Substitutions in a helical minibinder against a SpoIIAA family protein

The surface covered by the binder lay mainly on the helices of the target, a SpoIIAA family protein from Saccharospirillaceae, and extended onto neighbouring loops. It mixed aromatic and aliphatic side chains with polar and charged ones. The binder was 65 residues long.

Target sequence: MAKGDIALKLPERFDFNHYQTFTDDYQKALGNGSVTRLVLDFSTVVYLDSSAIGMINMMYKKAKDANKTVCIRGAKGVAYDLLKLANIQKLIPME

Starting binder: DSDDEEDEKLIKRLQKKLERLLEEFDEARKNGGDNIEEIKKKIQKENRKLFKVLEKVLERKAKRQ

Co-folded model of the target and the binder:
Amino acid sequence: MAKGDIALKLPERFDFNHYQTFTDDYQKALGNGSVTRLVLDFSTVVYLDSSAIGMINMMYKKAKDANKTVCIRGAKGVAYDLLKLANIQKLIPME
Amino acid sequence: DSDDEEDEKLIKRLQKKLERLLEEFDEARKNGGDNIEEIKKKIQKENRKLFKVLEKVLERKAKRQ
Repeated sequence: MAKGDIALKLPERFDFNHYQTFTDDYQKALGNGSVTRLVLDFSTVVYLDSSAIGMINMMYKKAKDANKTVCIRGAKGVAYDLLKLANIQKLIPME
Repeated sequence: DSDDEEDEKLIKRLQKKLERLLEEFDEARKNGGDNIEEIKKKIQKENRKLFKVLEKVLERKAKRQ
């Protein structure tokens, strides 16, 4: 991990039930002056729904406003397919 | 293909609506608004709509392979 990266590990089933935790986590990262890139860690994600996709888009907008970058790491299977279908890769690199 | 184009447009439209609802939820949460549960119900409704479209598209792509 590069200096200035912070990893946000996402739950196995990433959905709207995690809105508060996800929002609190990325807002803390965005307020940290030492952080330059948020890494969304999908390594354990098996399922996400459309609200999770919307939550990711909202986080991206706030990161851009804070002059920080975002990437997605470890997305696989159906989760990867859903992110691609939603065109997330046009905004957020998927590594 | 025209079916792929129509589905992509529908997905984008539903995603934008859901994003607006999430922004409203965030504002209501921060300001202690009385309509938090109403906004949550709208989010759940739009989530179901978008998910049905995403499932249909994934099934269609799987059949093409």

All structures were modelled, and every statement about binding is a prediction from those models, not a measurement. In each round, substitutions were made in the best binder so far, called the reference, and judged against it. The first reference was the starting design, which could not be placed reliably on the target.

1. N47->H, in binder helix 2, was predicted to diminish binding. Neither the asparagine design nor the one with the larger histidine ring had a dependable position on the target, so no contact could explain the difference. N47 was retained.

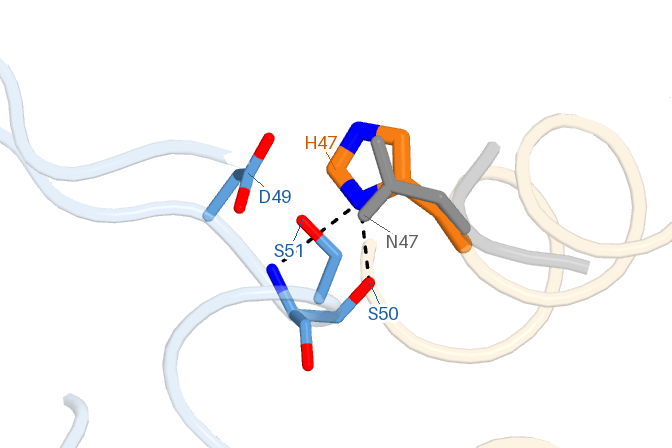
N47->H is shown with the old side chain in gray, the new one in orange, and target D49, S50 and S51 in blue. In every panel, a dashed line is a polar contact in that particular model; a bond that most other predictions lack is treated as absent in the text.

2. R29->D, in helix 1, was predicted to boost binding greatly and gave the new reference. The binder now took up a defined position, although D29 itself only grazed target Q20. Removing a long, positive side chain may have mattered more than anything the aspartate added, but this faint contact did not establish a cause.

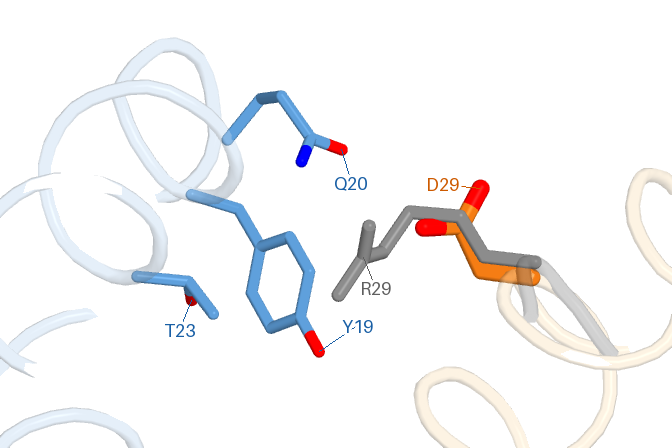
R29->D is shown with target Y19, Q20 and T23.

3. The helix 1 set E23->Q + D26->G + D29->W was expected to hurt badly and was discarded. In the reference, E23 formed a salt bridge with target K61, while D26 paired with target K62, hydrogen-bonded to Y19 and lay against M58. The variant had no reliable placement. Lost negative charge, a helix-weakening glycine and a bulky tryptophan were all plausible causes.

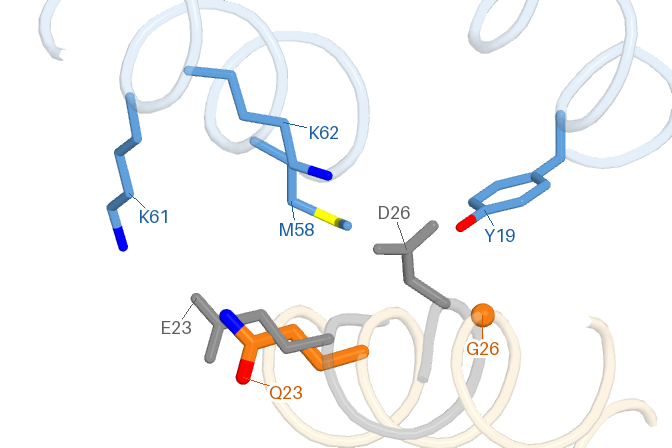
D26->G and E23->Q appear beside target Y19, M58, K61 and K62.

4. E8->D left predicted binding essentially unchanged and was not adopted. E8, early in helix 1, had no persistent partner, and the shorter aspartate merely brushed target N87. Binder I11 gained packing against target L85, without evident benefit.

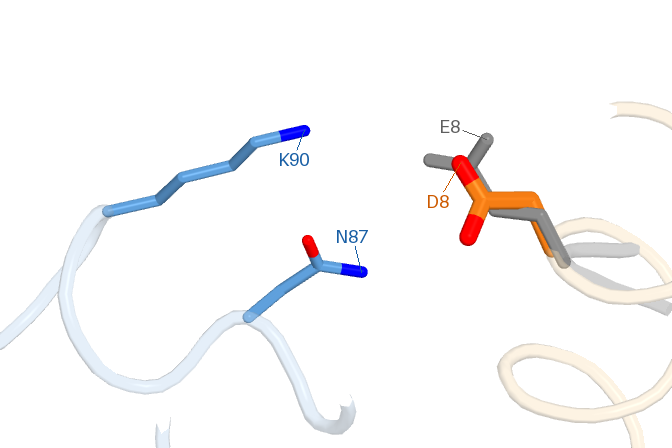
E8->D is drawn with target N87 and K90.

5. With I11->L + E19->L + L58->I, binding was predicted to diminish sharply, and the reference stood. I11 had grazed target L85, E19 had hydrogen-bonded to target N57 and paired with K61, and L58 in helix 2 had rested on target D81, L82 and L85. The variant could not be positioned with confidence. Loss of the polar contacts or a poor fit of the branched isoleucine might have been responsible, but neither was isolated.

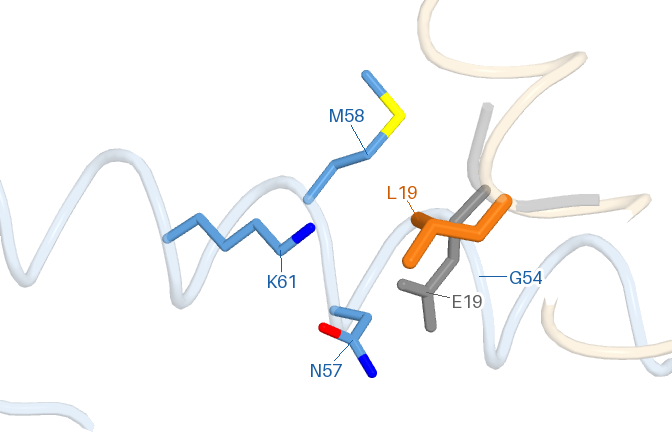
E19->L is shown near target G54, N57, M58 and K61.

6. E19->A + E23->A + K40->R was expected to hurt and was dropped. The alanines gave up the salt bridges to target K61 and the hydrogen bond to N57, leaving only a light touch of A23 on target M58. Binder Q15 also stopped packing against target A86. Since R40 in helix 2 lay on target F16 as the lysine had, the shortened helix 1 side chains seemed the likelier cause.

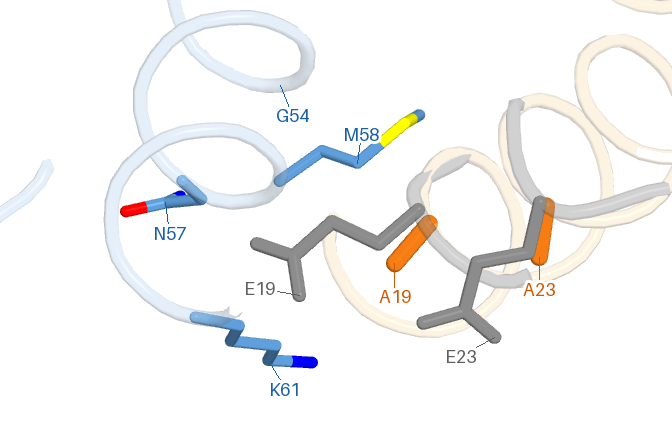
E19->A and E23->A are drawn with target G54, N57, M58 and K61.

7. L58->Y was predicted to diminish binding severely, so the leucine stayed. Its packing against target D81, L82 and L85 gave way to an uncertain binding mode. This patch of target helix probably suited a compact hydrocarbon side chain better than a large ring with a polar tip.

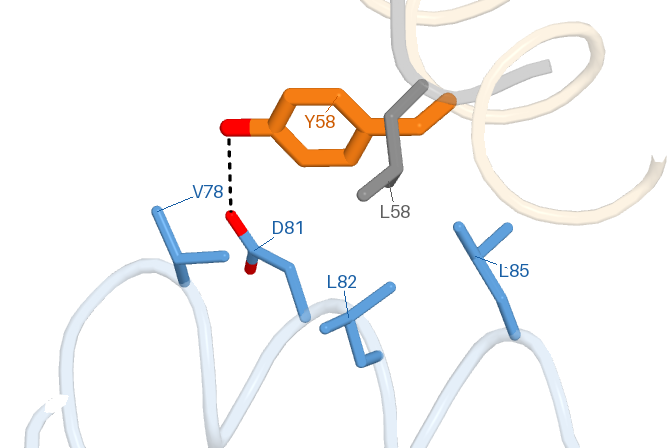
L58->Y appears with target V78, D81, L82 and L85.

8. F51->T, in helix 2, was expected to help greatly and was carried into the reference. The phenylalanine had lain against target Y47, D49 and L82, with its backbone hydrogen-bonded to target S50. Threonine gave up that packing, kept the backbone bond, and added hydrogen bonds to the side chain and backbone of S50. Binder I11 also settled against target L85. A small hydroxyl-bearing residue apparently matched this polar spot better than an aromatic ring.

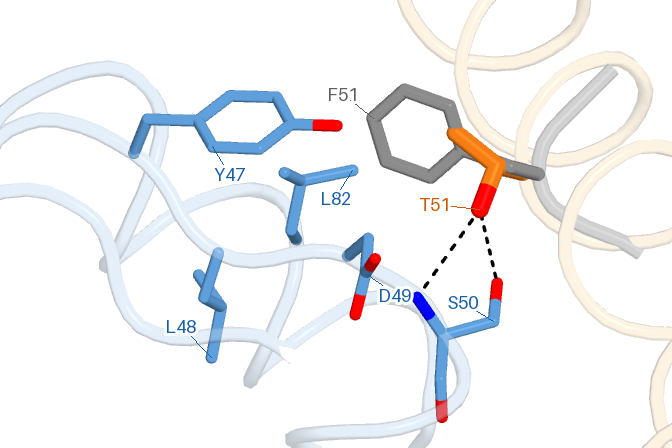
F51->T is shown with target Y47, L48, D49, S50 and L82.

9. Binding was predicted to diminish steeply with L58->E, which was rejected. Where the leucine had covered target D81, L82 and L85, the glutamate design had no well-defined placement. A carboxylate there would probably be repelled by D81 and be a poor partner for the target's leucines.

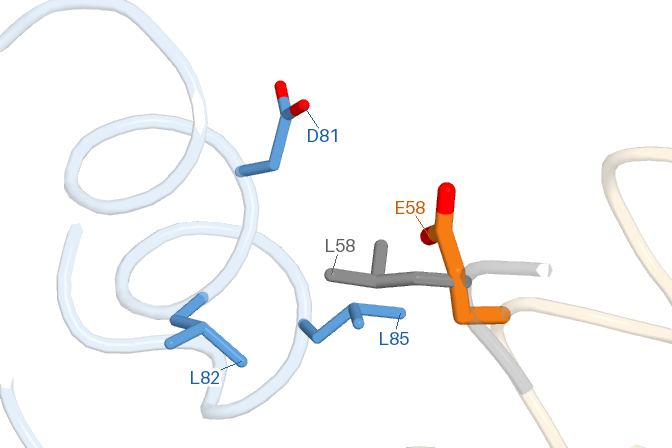
L58->E is drawn beside target D81, L82 and L85.

10. L50->Y, in helix 2, was expected to hurt substantially and was not kept. Leucine and tyrosine both lay against target S50, but the surrounding hydrogen bonds shifted. Binder T51 lost its backbone bond to S50, and binder Q15 lost its bond to the backbone of target A86. New bonds ran from binder N47 to target S50 and from binder E55 to target Y47. The larger ring may have pushed the helices into a poorer fit despite those gains.

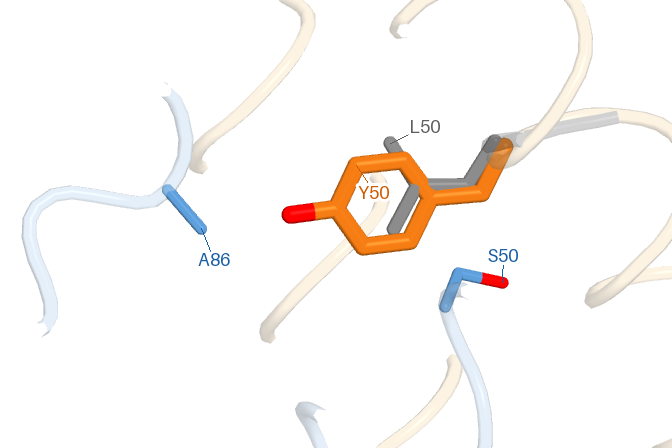
L50->Y appears with target S50 and A86.

11. The charge reversal E23->R made little difference to predicted binding, and E23 remained. The salt bridge to target K61 was replaced by a close approach of positive charges, while binder E55 gained a hydrogen bond to target Y47. Either the bridge contributed little by itself, or the new bond offset its loss.

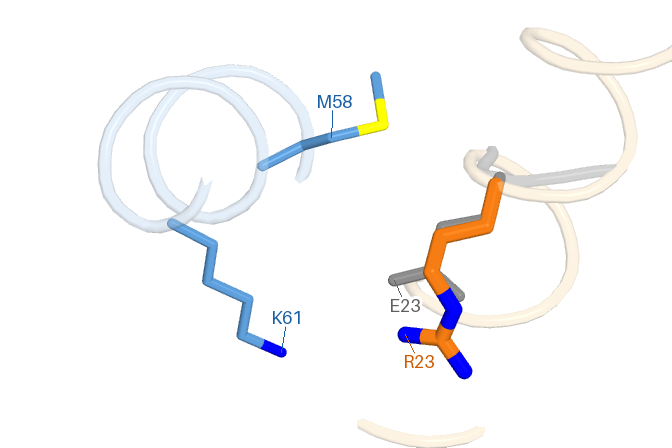
E23->R is shown next to target M58 and K61.

12. D26->S was expected neither to help nor to hurt, leaving the reference as it was. The aspartate's hydrogen bond to target Y19 and salt bridge to K62 disappeared, and serine only skimmed target Y19 and M58. Those polar contacts therefore appeared dispensable.

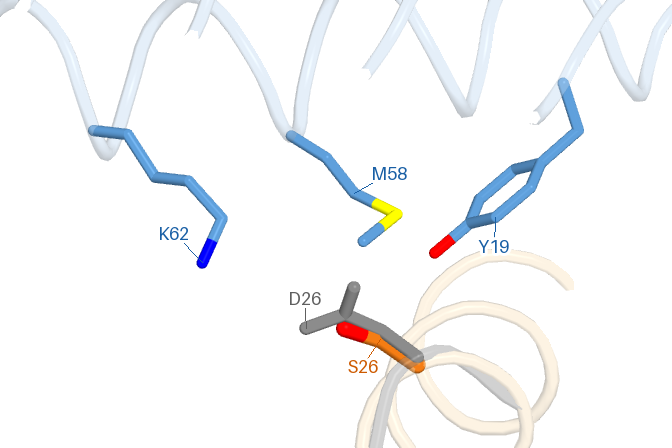
D26->S is drawn with target Y19, M58 and K62.

13. Q15->K + E19->F + D26->F, all in helix 1, was predicted to boost binding and became the reference. K15 kept the glutamine's hydrogen bond to the backbone of target A86, though not its packing. F19 traded polar bonds with target N57 and K61 for packing against I53, G54 and N57. F26 likewise exchanged the aspartate's bonds for contact with target T23, Q27, M58 and K62. Elsewhere, binder L22 reached target S51, binder E55 bonded to target Y47, and binder K30 no longer sat near the like charge of target K62. Broader nonpolar coverage was a plausible explanation, since a glycine such as G54 leaves room for a ring, but no single substitution could be credited.

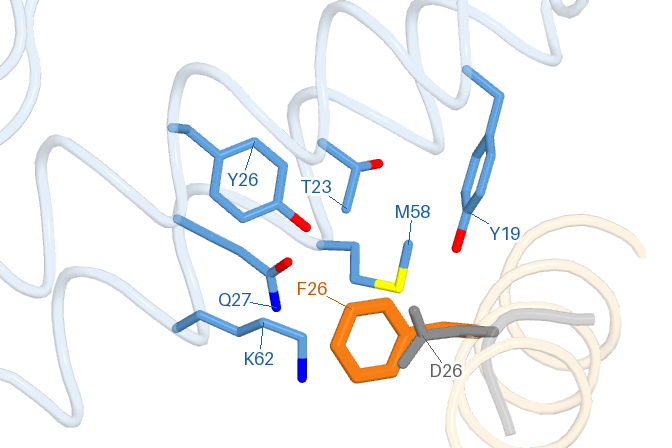
D26->F is shown with target Y19, T23, Y26, Q27, M58 and K62.

14. Predicted binding held about level with E55->Y, in helix 2, which was not carried forward. In place of a hydrogen bond to target Y47, the tyrosine lay against target Y47, V78 and L82 and bonded to the backbone of L48. Binder T51 also met target D49. The contacts did not explain why this wider footprint brought no gain.

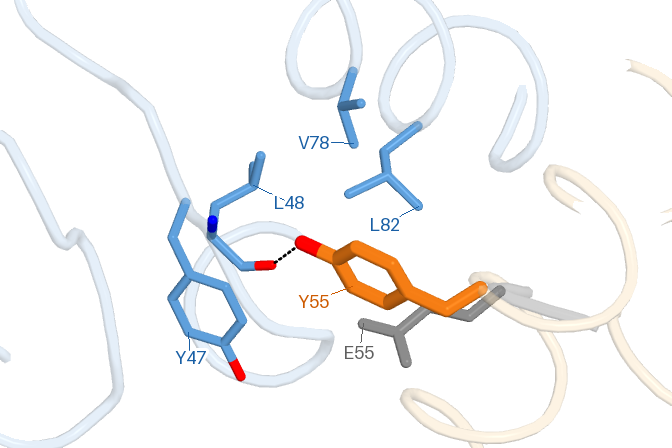
E55->Y appears beside target Y47, L48, V78 and L82.

15. K15->R was expected to hurt severely, and the lysine was retained. Arginine preserved the positive charge and the hydrogen bond to the backbone of target A86, and it added packing on that residue. Its broader guanidinium group may have been hard to accommodate, but nothing in the contacts accounted for so large a loss.

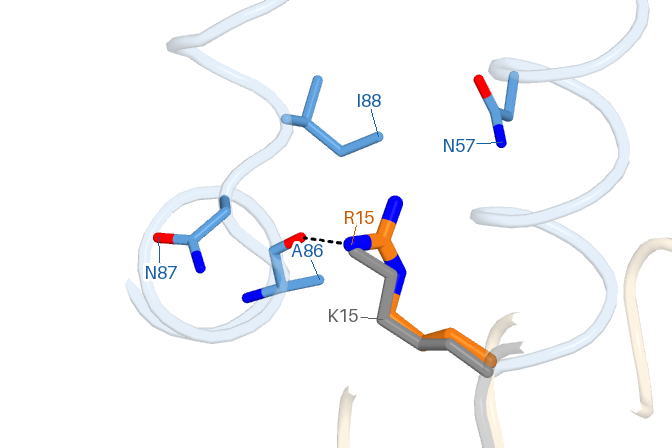
K15->R is drawn with target N57, A86, N87 and I88.

16. K41->R, in helix 2, was predicted to be roughly neutral and was not adopted. Neither side chain made lasting contact with the target, consistent with a like-for-like exchange outside the interface.

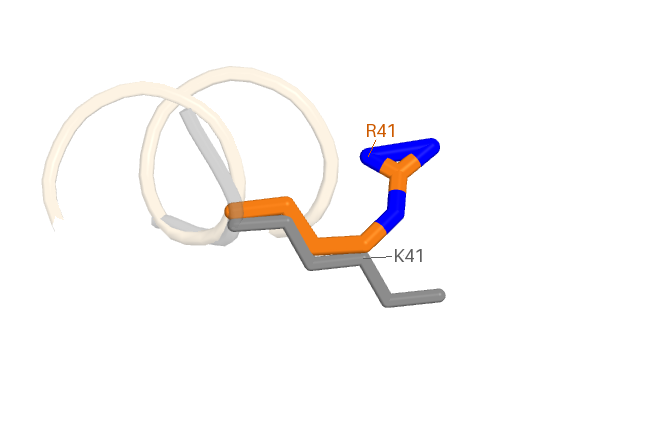
K41->R is shown with no target residue near enough to draw.

17. F19->Y + L50->S + L54->M was predicted to diminish binding and was set aside. The new tyrosine kept contact with target N57 but lost I53 and G54. Serine at binder position 50 hydrogen-bonded to target S50 instead of packing against it, and M54 in helix 2 added target A86 to the leucine's partners, L82 and L85. Target S51 lost its packing with binder L22 and a hydrogen bond with binder N47. Thinner packing around target S50 to G54 may have caused the decline.

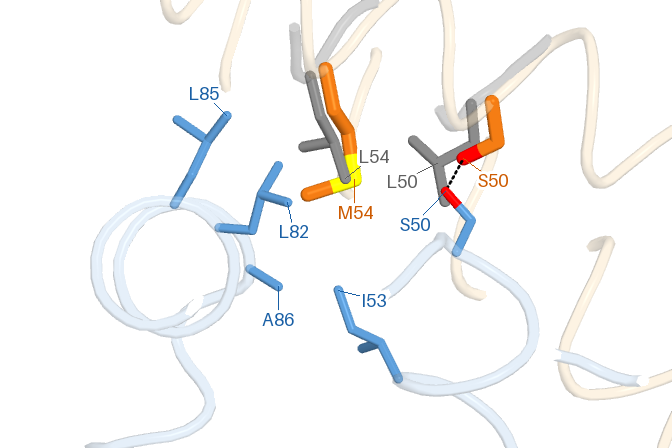
L54->M and L50->S appear with target S50, I53, L82, L85 and A86.

18. D4->E + E8->L + L54->M was expected to leave binding much the same, so the reference was kept. Binder position 4 in helix 1 still had no steady partner, L8 just reached target L85, and M54 again covered target L82, L85 and A86. Methionine thus seemed tolerated, which suggested that the loss in round 17 came from binder position 19, position 50 or both.

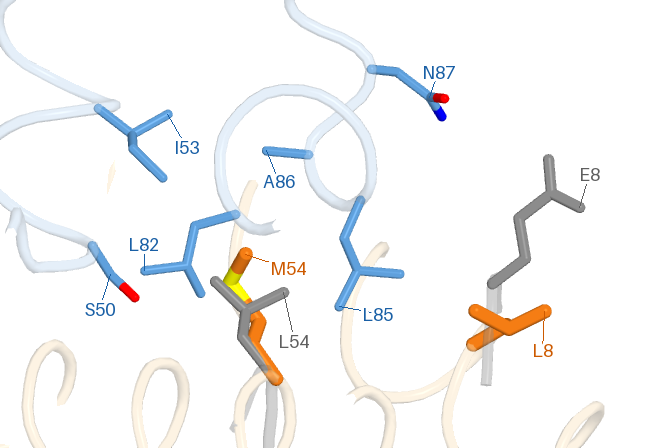
L54->M and E8->L are shown with target S50, I53, L82, L85, A86 and N87.

The best design was the reference from round 13, which carried Q15->K + E19->F + D26->F + R29->D + F51->T. It had a confidently modelled interface and was predicted to bind far better than the starting design.

Final binder: DSDDEEDEKLIKRLKKKLFRLLEEFFEADKNGGDNIEEIKKKIQKENRKLTKVLEKVLERKAKRQ

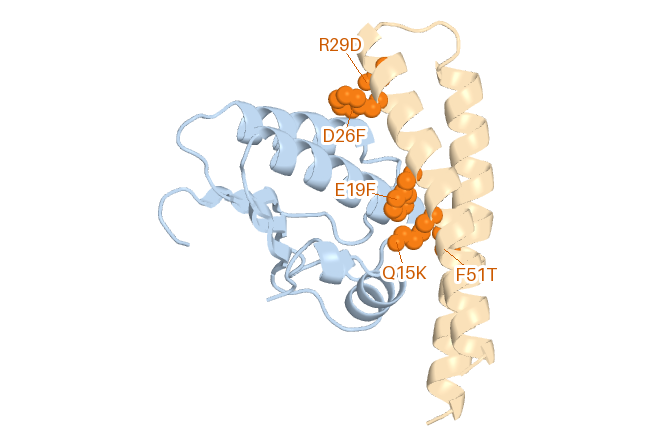
The final complex is shown with the target in pale blue, the binder in pale orange, and side chains that differ from the start as orange spheres.

Overall, the predictions favored hydrophobic packing around a small polar centre. At that centre, binder N47 and T51 hydrogen-bonded to the target stretch from D49 to S51. Threonine was much preferred to phenylalanine at binder position 51, and asparagine was preferred to histidine at 47, although only in the uncertain starting model. Aspartate in place of arginine at 29 gave the other large predicted gain, despite making little contact.

Along helix 1, the favored design used large nonpolar side chains: F19 on target I53, G54 and N57, and F26 on target T23, Q27, M58 and K62. These arrived together with K15, which bonded to the backbone of target A86. Binder L22, F25, K40 and I43 surrounded target F16. Binder L54 and L58 covered target L82 and L85, with I11 and V57 joining them on L85.

The predictions argued against tyrosine or glutamate at binder position 58, tyrosine at 50 and arginine at 15, favoring leucine at 58 and 50 and lysine at 15. They were largely indifferent to losing the salt bridge at either 23 or 26, to tyrosine at 55, and to conservative changes outside the interface. For this target, they favored side chains whose size and polarity matched the local surface, and extra contacts alone did not ensure a gain.